Scientist: The target is an RpiR family transcriptional regulator from Rhodovulum bhavnagarense. Its sequence is: MSWGVFRVSCPIPHRIAKTQRFFIGSLKNKCPCFIMDATLRLRLCARLVDEIETLPPRMQAAAKYVVDNGNDFGLDPIRASAKKIGVSPNTLVRLARHLGFDSFDALRAAFRTALVERHDSDSGETWLRRMAAAGPMGAAQARVARNELDIVGRSLQLLRPELAAAVTEDLTAARNVYVTATRASYTLAYYFHYVARMARKRRLTVTRLSA

The starting design, a 66-residue minibinder, is: EDVYVFLLFQILRQRERLRQLLDDGDDDDDFYFNITIYAYPDGGDDDDPTIIEFTTNSDDIIYRRR

Where does it sit?

Colleague: Its first helix lies against target helices spanning N147 to A199, and its first strand pairs with the target strand R175 to T182. All structures and binding outcomes here are computed by a model, not measured.

Scientist: What do Q20V and T36H do? Helix residue Q20 hydrogen-bonds to target N147 and touches I151, while T36 pairs with target T180.

Colleague: Predicted binding is about the same. V20 keeps only I151, and H36 keeps the backbone pairing, so the lost bond to N147 seems dispensable.

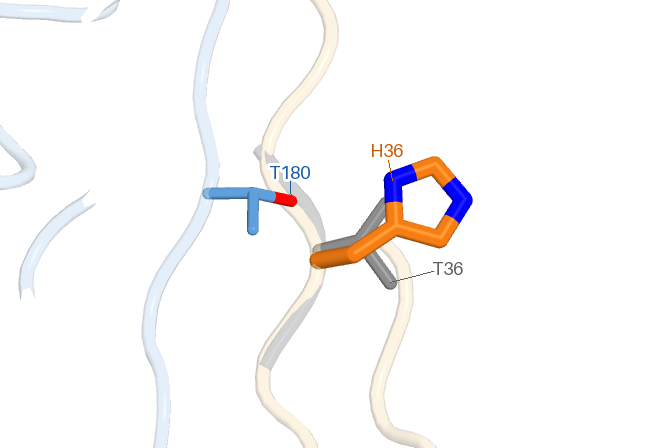
T36H beside target T180, with the old side chain gray, the new one orange and target residues blue. Throughout, dashed lines are the polar contacts of just the one model drawn; some don't hold up in repeat predictions, and the text doesn't count them.

Scientist: What about Q20K with D42N, in a loop that grazes target A173 and R175?

Colleague: This variant is predicted to bind better and becomes the parent. K20 touches target I151, and N42 stays marginal. Lysine may suit the nearby acidic target D150, though neither change is isolated.

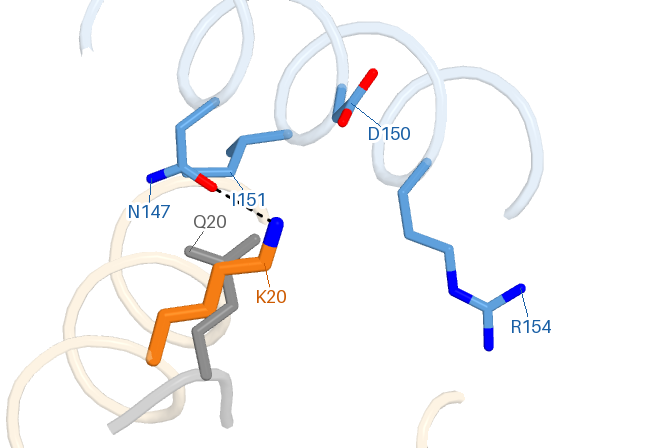
Q20K with target N147, D150, I151 and R154.

Scientist: Next come V3I, F9L, N34K and Y40F. In the helix, V3 touches target A199, and F9 touches V152, S155 and L156. N34 and Y40 pair with the target strand.

Colleague: It ranks about level, so the parent stays. I3 adds target V195, while L9 keeps only L156. K34 and F40 preserve the pairing, probably because it runs through the backbone.

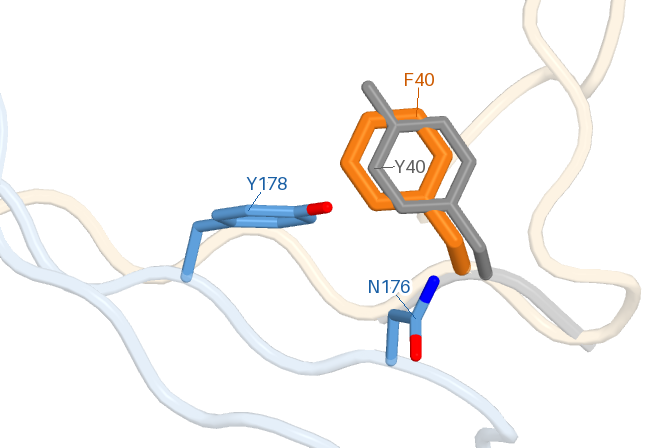
Y40F beside target N176 and Y178.

Scientist: And Y32F with R65N? Both are in loops, Y32 against target T182 and R183, and R65 in a salt bridge with target D170.

Colleague: Predicted binding hardly moves. F32 keeps target R183 and N65 gives up the bridge, which therefore looks nonessential.

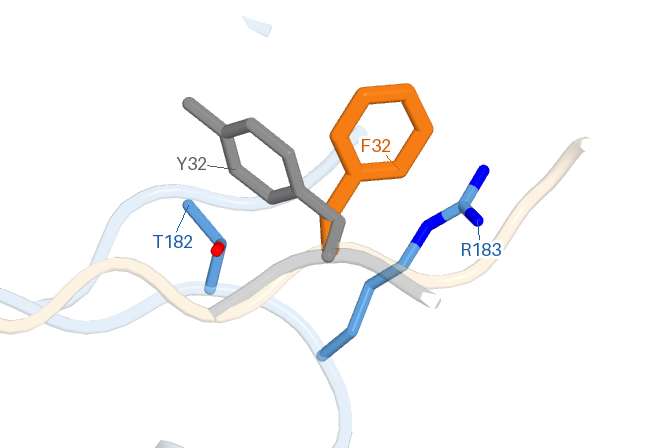
Y32F beside target T182 and R183.

Scientist: How about Y4A, L8F, K20L and R65L? Y4 touches target T168, L171, F192 and K201, and L8 touches L159 and V167. K20 meets target I151, and R65 bridges to D170.

Colleague: That is expected to be a far weaker binder. A4 retains only target T168, F8 trades L159 for L171, L20 adds N147, and L65 loses the bridge. Removing the tyrosine ring plausibly leaves a hole, but the other changes may contribute.

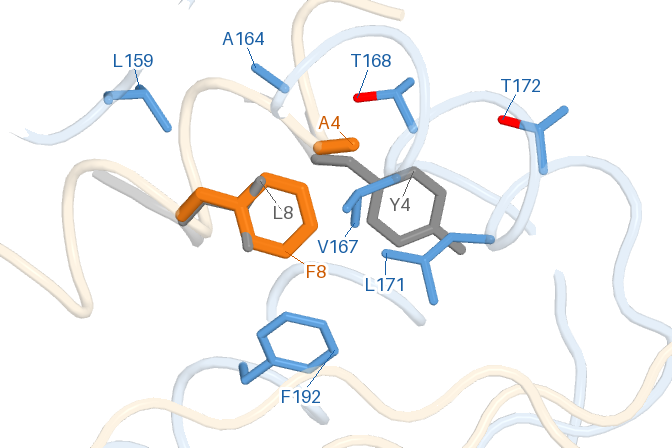
Y4A and L8F near target L159, V167, T168, L171 and F192.

Scientist: What of E1K and K20R? Terminal E1 only brushes target T168, T172 and K201, and K20 rests on I151.

Colleague: The ranking is essentially unchanged. K1 stays peripheral. R20 bonds to target N147 and bridges to D150, suggesting that extra polar contacts here add little over lysine.

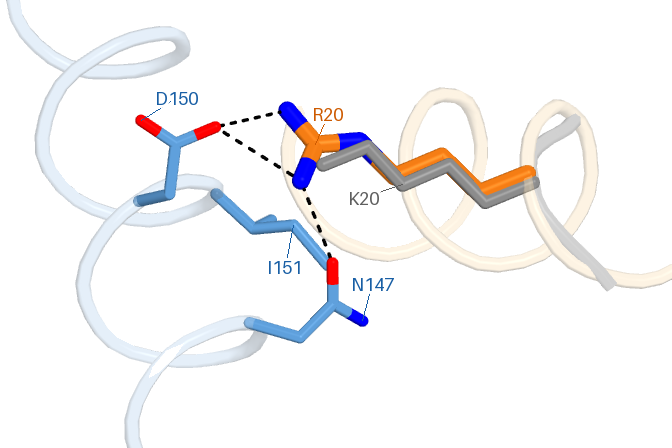
K20R with target N147, D150 and I151.

Scientist: And L18F with N42E? Helix residue L18 skims target A184, and N42 skims R175.

Colleague: It is predicted to bind about as well as the parent. Both new side chains meet those neighbors more fully, but these seem to be tolerant edge positions.

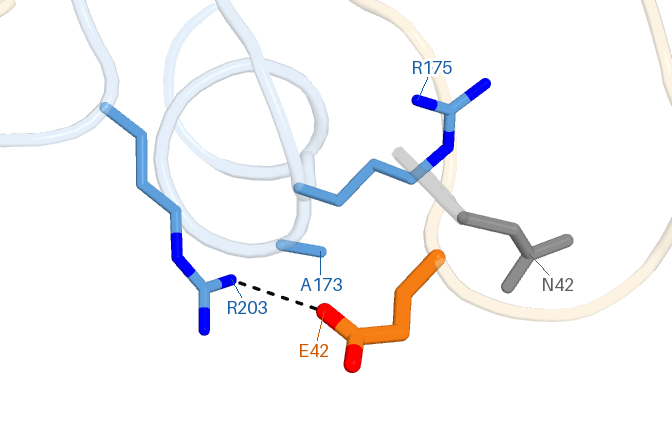
N42E near target A173, R175 and R203.

Scientist: What happens with I11A and N34W? Helix residue I11 lies against target L188 and F192, and N34 bonds to T182 and S185.

Colleague: Predicted binding is much weaker. A11 loses target L188, while W34 keeps its bonds and leans on T182. Alanine probably underfills a hydrophobic patch, though the bulky tryptophan could share the blame.

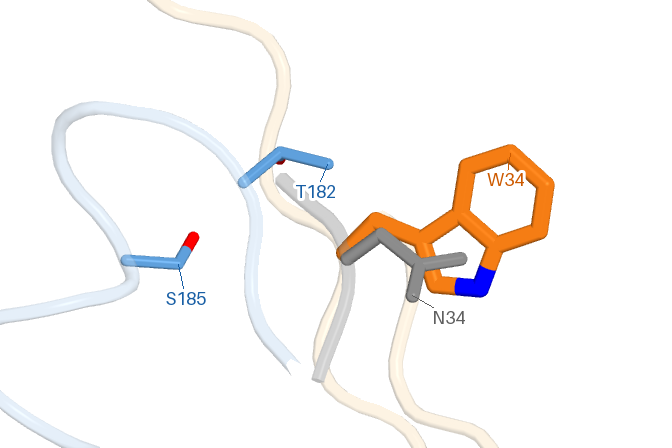
N34W beside target T182 and S185.

Scientist: Then E1M and V5E? E1 is peripheral, and helix residue V5 grazes target L159 and T168.

Colleague: The pair is predicted to boost binding, giving a new parent. M1 has no steady target contact and E5 stays at the margin, so the contacts don't explain the gain.

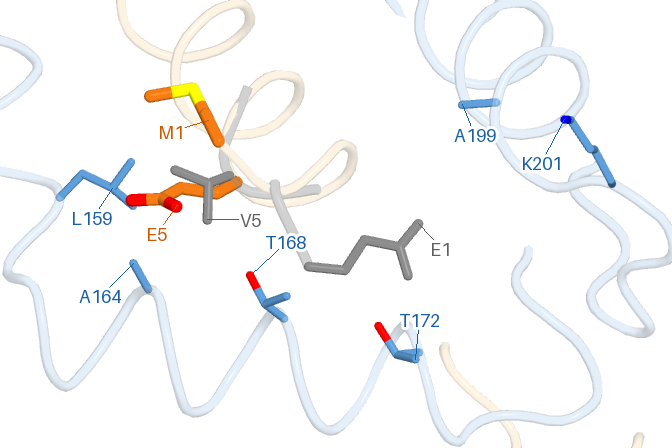
V5E and E1M near target L159, A164, T168, T172, A199 and K201.

Scientist: What about E5A and L8K? E5 is marginal, and L8 sits on target L159 and V167.

Colleague: It ranks far worse. A5 remains marginal, and K8 loses target V167. Placing a charge among hydrophobic side chains is the likely cost.

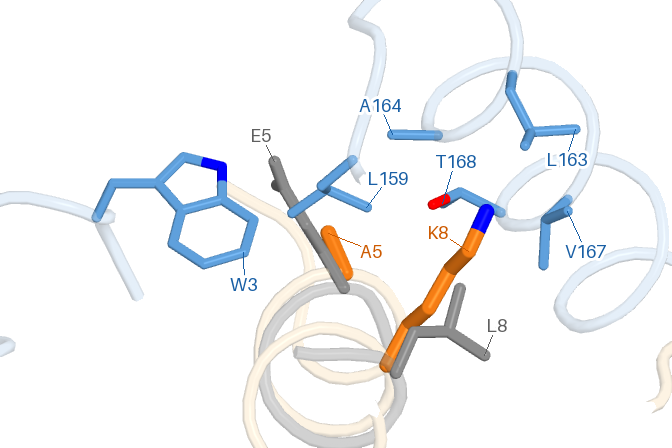
L8K and E5A near target L159, A164, V167 and T168.

Scientist: Consider L12A, R13L, I52V and Y63F. In the helix, L12 touches target S155, L158 and L159, and R13 meets I151 and S155. In the strands, I52 touches target V167, and Y63 touches L163, A166 and V167 and bonds to D170.

Colleague: This is expected to be a stronger binder, and it becomes the parent. A12 keeps target L159 and makes a backbone hydrogen bond with S155. L13 covers target I151 and V152, V52 keeps V167, and F63 keeps L163 and V167. Leucine may suit its nonpolar neighbors better than arginine, but the gain belongs to the set.

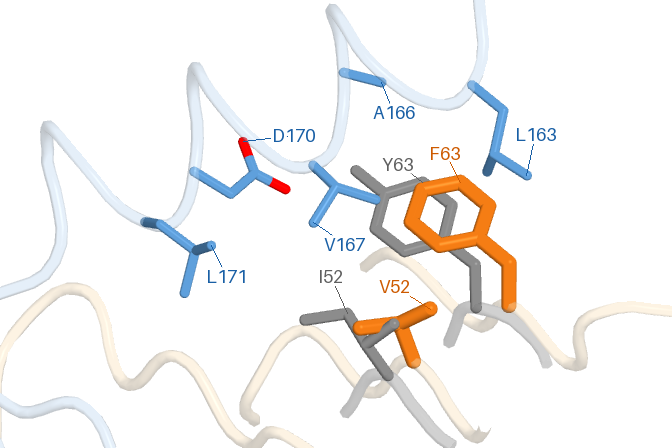
Y63F and I52V near target L163, A166, V167, D170 and L171.

Scientist: And Y32W with T36Q? Y32 now only skims target T182, and T36 pairs with T180.

Colleague: Predicted binding holds steady. W32 reaches target R183, and Q36 keeps the pairing, as histidine did, so the backbone seems to be what counts there.

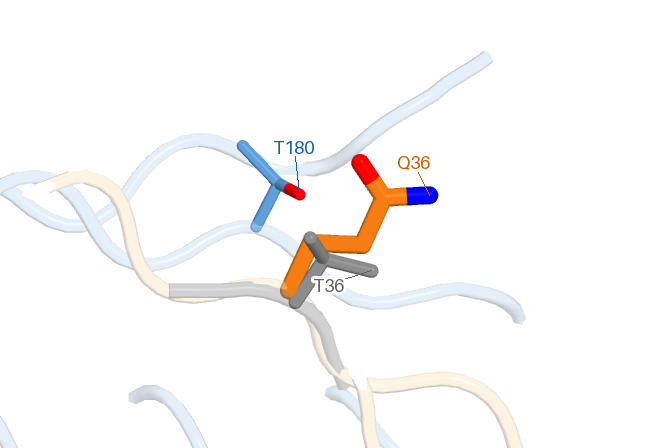
T36Q beside target T180.

Scientist: How do I11Y and T50W fare? I11 contacts target L188 and F192, and strand residue T50 hydrogen-bonds to D170.

Colleague: They are predicted to diminish binding sharply. Y11 shifts to target V179 and A189, W50 loses the hydrogen bond, and binder Y4 loses target F192. Tyrosine may be too large where alanine seemed too small, though neither appears alone.

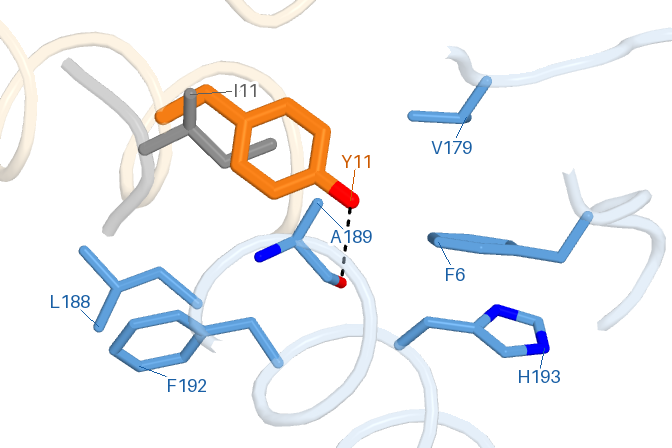
I11Y among target V179, L188, A189, F192 and H193.

Scientist: What about F6M, F9L, R17L and R65F? F6 touches target Y191, and F9 touches V152 and L156. R17 bridges to target E148, and R65 to E169 and D170.

Colleague: The variant is predicted to bind worse. M6 has no steady contact, L9 meets target L156 and L159, L17 keeps only I151, and F65 moves to L163, A166 and V167. F9L and losing R65 were tolerated earlier, which points tentatively to positions 6 and 17.

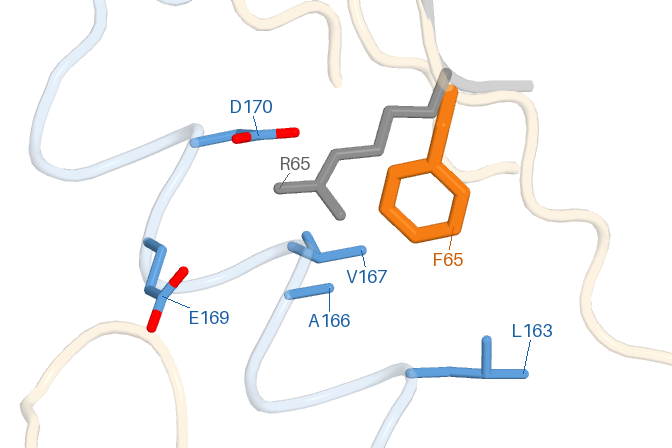
R65F near target L163, A166, V167, E169 and D170.

Scientist: And V3K, F9Y, A39M and P41M? V3 touches target V195 and A199, and F9 touches V152 and L156. Strand residue A39 meets target L171, and P41 pairs with R175.

Colleague: It ranks worse. K3 adds target M198, Y9 loses V152, M39 spreads to V167, D170 and V177, and M41 reaches A173 and A174. Crowding beside the strand, or charge on a nonpolar patch, may outweigh the added contacts.

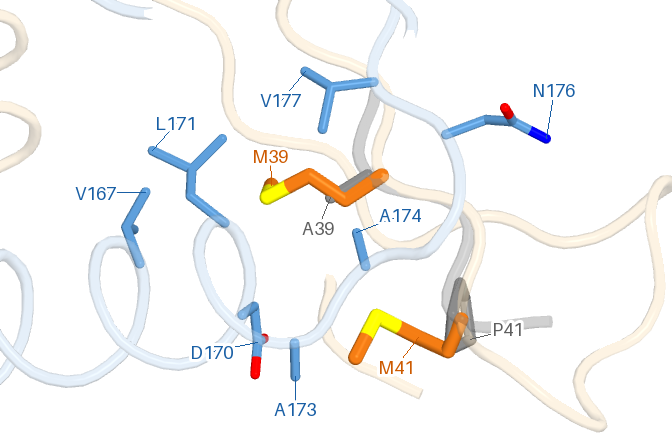
A39M and P41M near target V167, D170, L171, A173, A174 and V177.

Scientist: What of L8K with D30E? L8 touches target V167, and loop residue D30 has a backbone hydrogen bond with R183.

Colleague: Predicted binding is far weaker, and the model cannot place the binder reliably, so new contacts are unknown. L8K recurs in a steep drop, which suggests this position needs a nonpolar side chain.

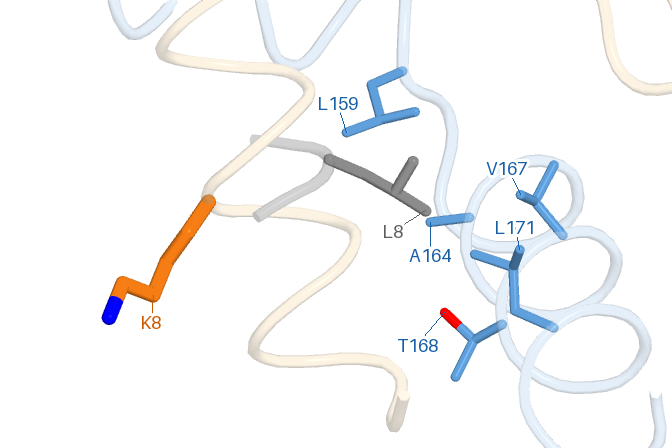
L8K laid onto the parent's pose, near target L159, A164, V167, T168 and L171.

Scientist: How about E5K, Q14F, R17D and Y38R? E5 touches target T168, Q14 touches L188, R17 bridges to E148, and strand residue Y38 lies over Y178 and T180.

Colleague: It is expected to be a weaker binder. K5 and F14 keep those neighbors. R38 still pairs and bonds to target T180, but no longer covers Y178. D17 puts a like charge beside target E148, a plausible but unisolated cause.

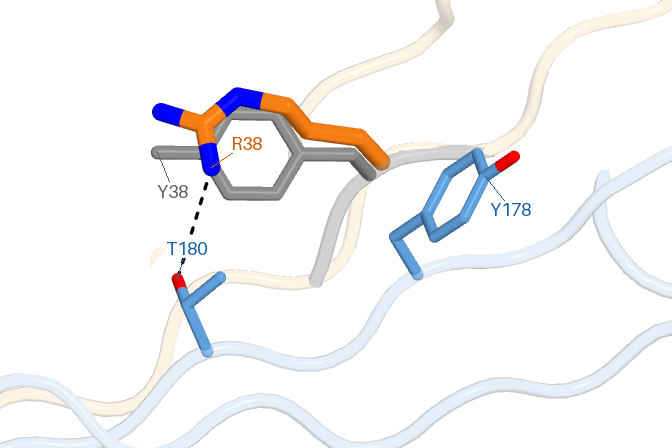
Y38R beside target Y178 and T180.

Scientist: Which design is best overall?

Colleague: The one carrying E1M, V5E, L12A, R13L, Q20K, D42N, I52V and Y63F. It ranks far better than the start, with a confidently predicted interface. Its sequence is: MDVYEFLLFQIALQRERLRKLLDDGDDDDDFYFNITIYAYPNGGDDDDPTIVEFTTNSDDIIFRRR

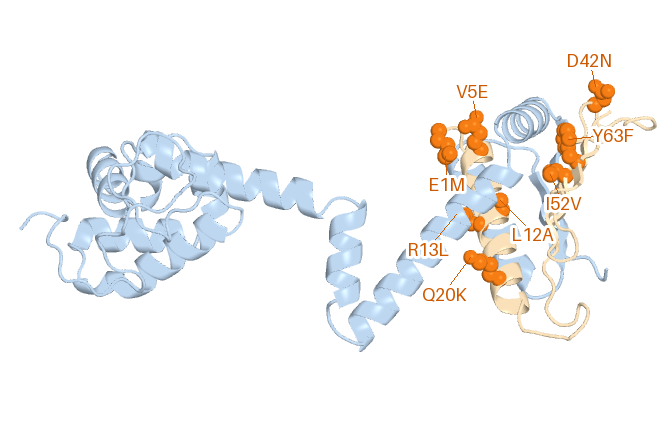
The final complex, target pale blue and binder pale orange, with side chains that differ from the start as orange spheres.

Scientist: So what does this target want?

Colleague: The predictions favor a hydrophobic helix face beside a paired strand, though grouped changes leave individual roles uncertain. On the binder helix, that means aromatics at 4 and 6 against target L171, Y191 and F192, and mid-sized aliphatics at 7, 8 and 11 against V167, L188 and F192. Alanine at 12 and leucine at 13 fit the helix around target V152, while positive side chains at 17 and 20 suit E148 and D150.

Binder residues 34 to 41 supply backbone pairing, with some freedom at 36 and 40, and nonpolar 52 and 63 cover target V167. The predictions argue against lysine at 8, a much smaller or larger residue at 11, stripping the ring from 4, and an acid at 17.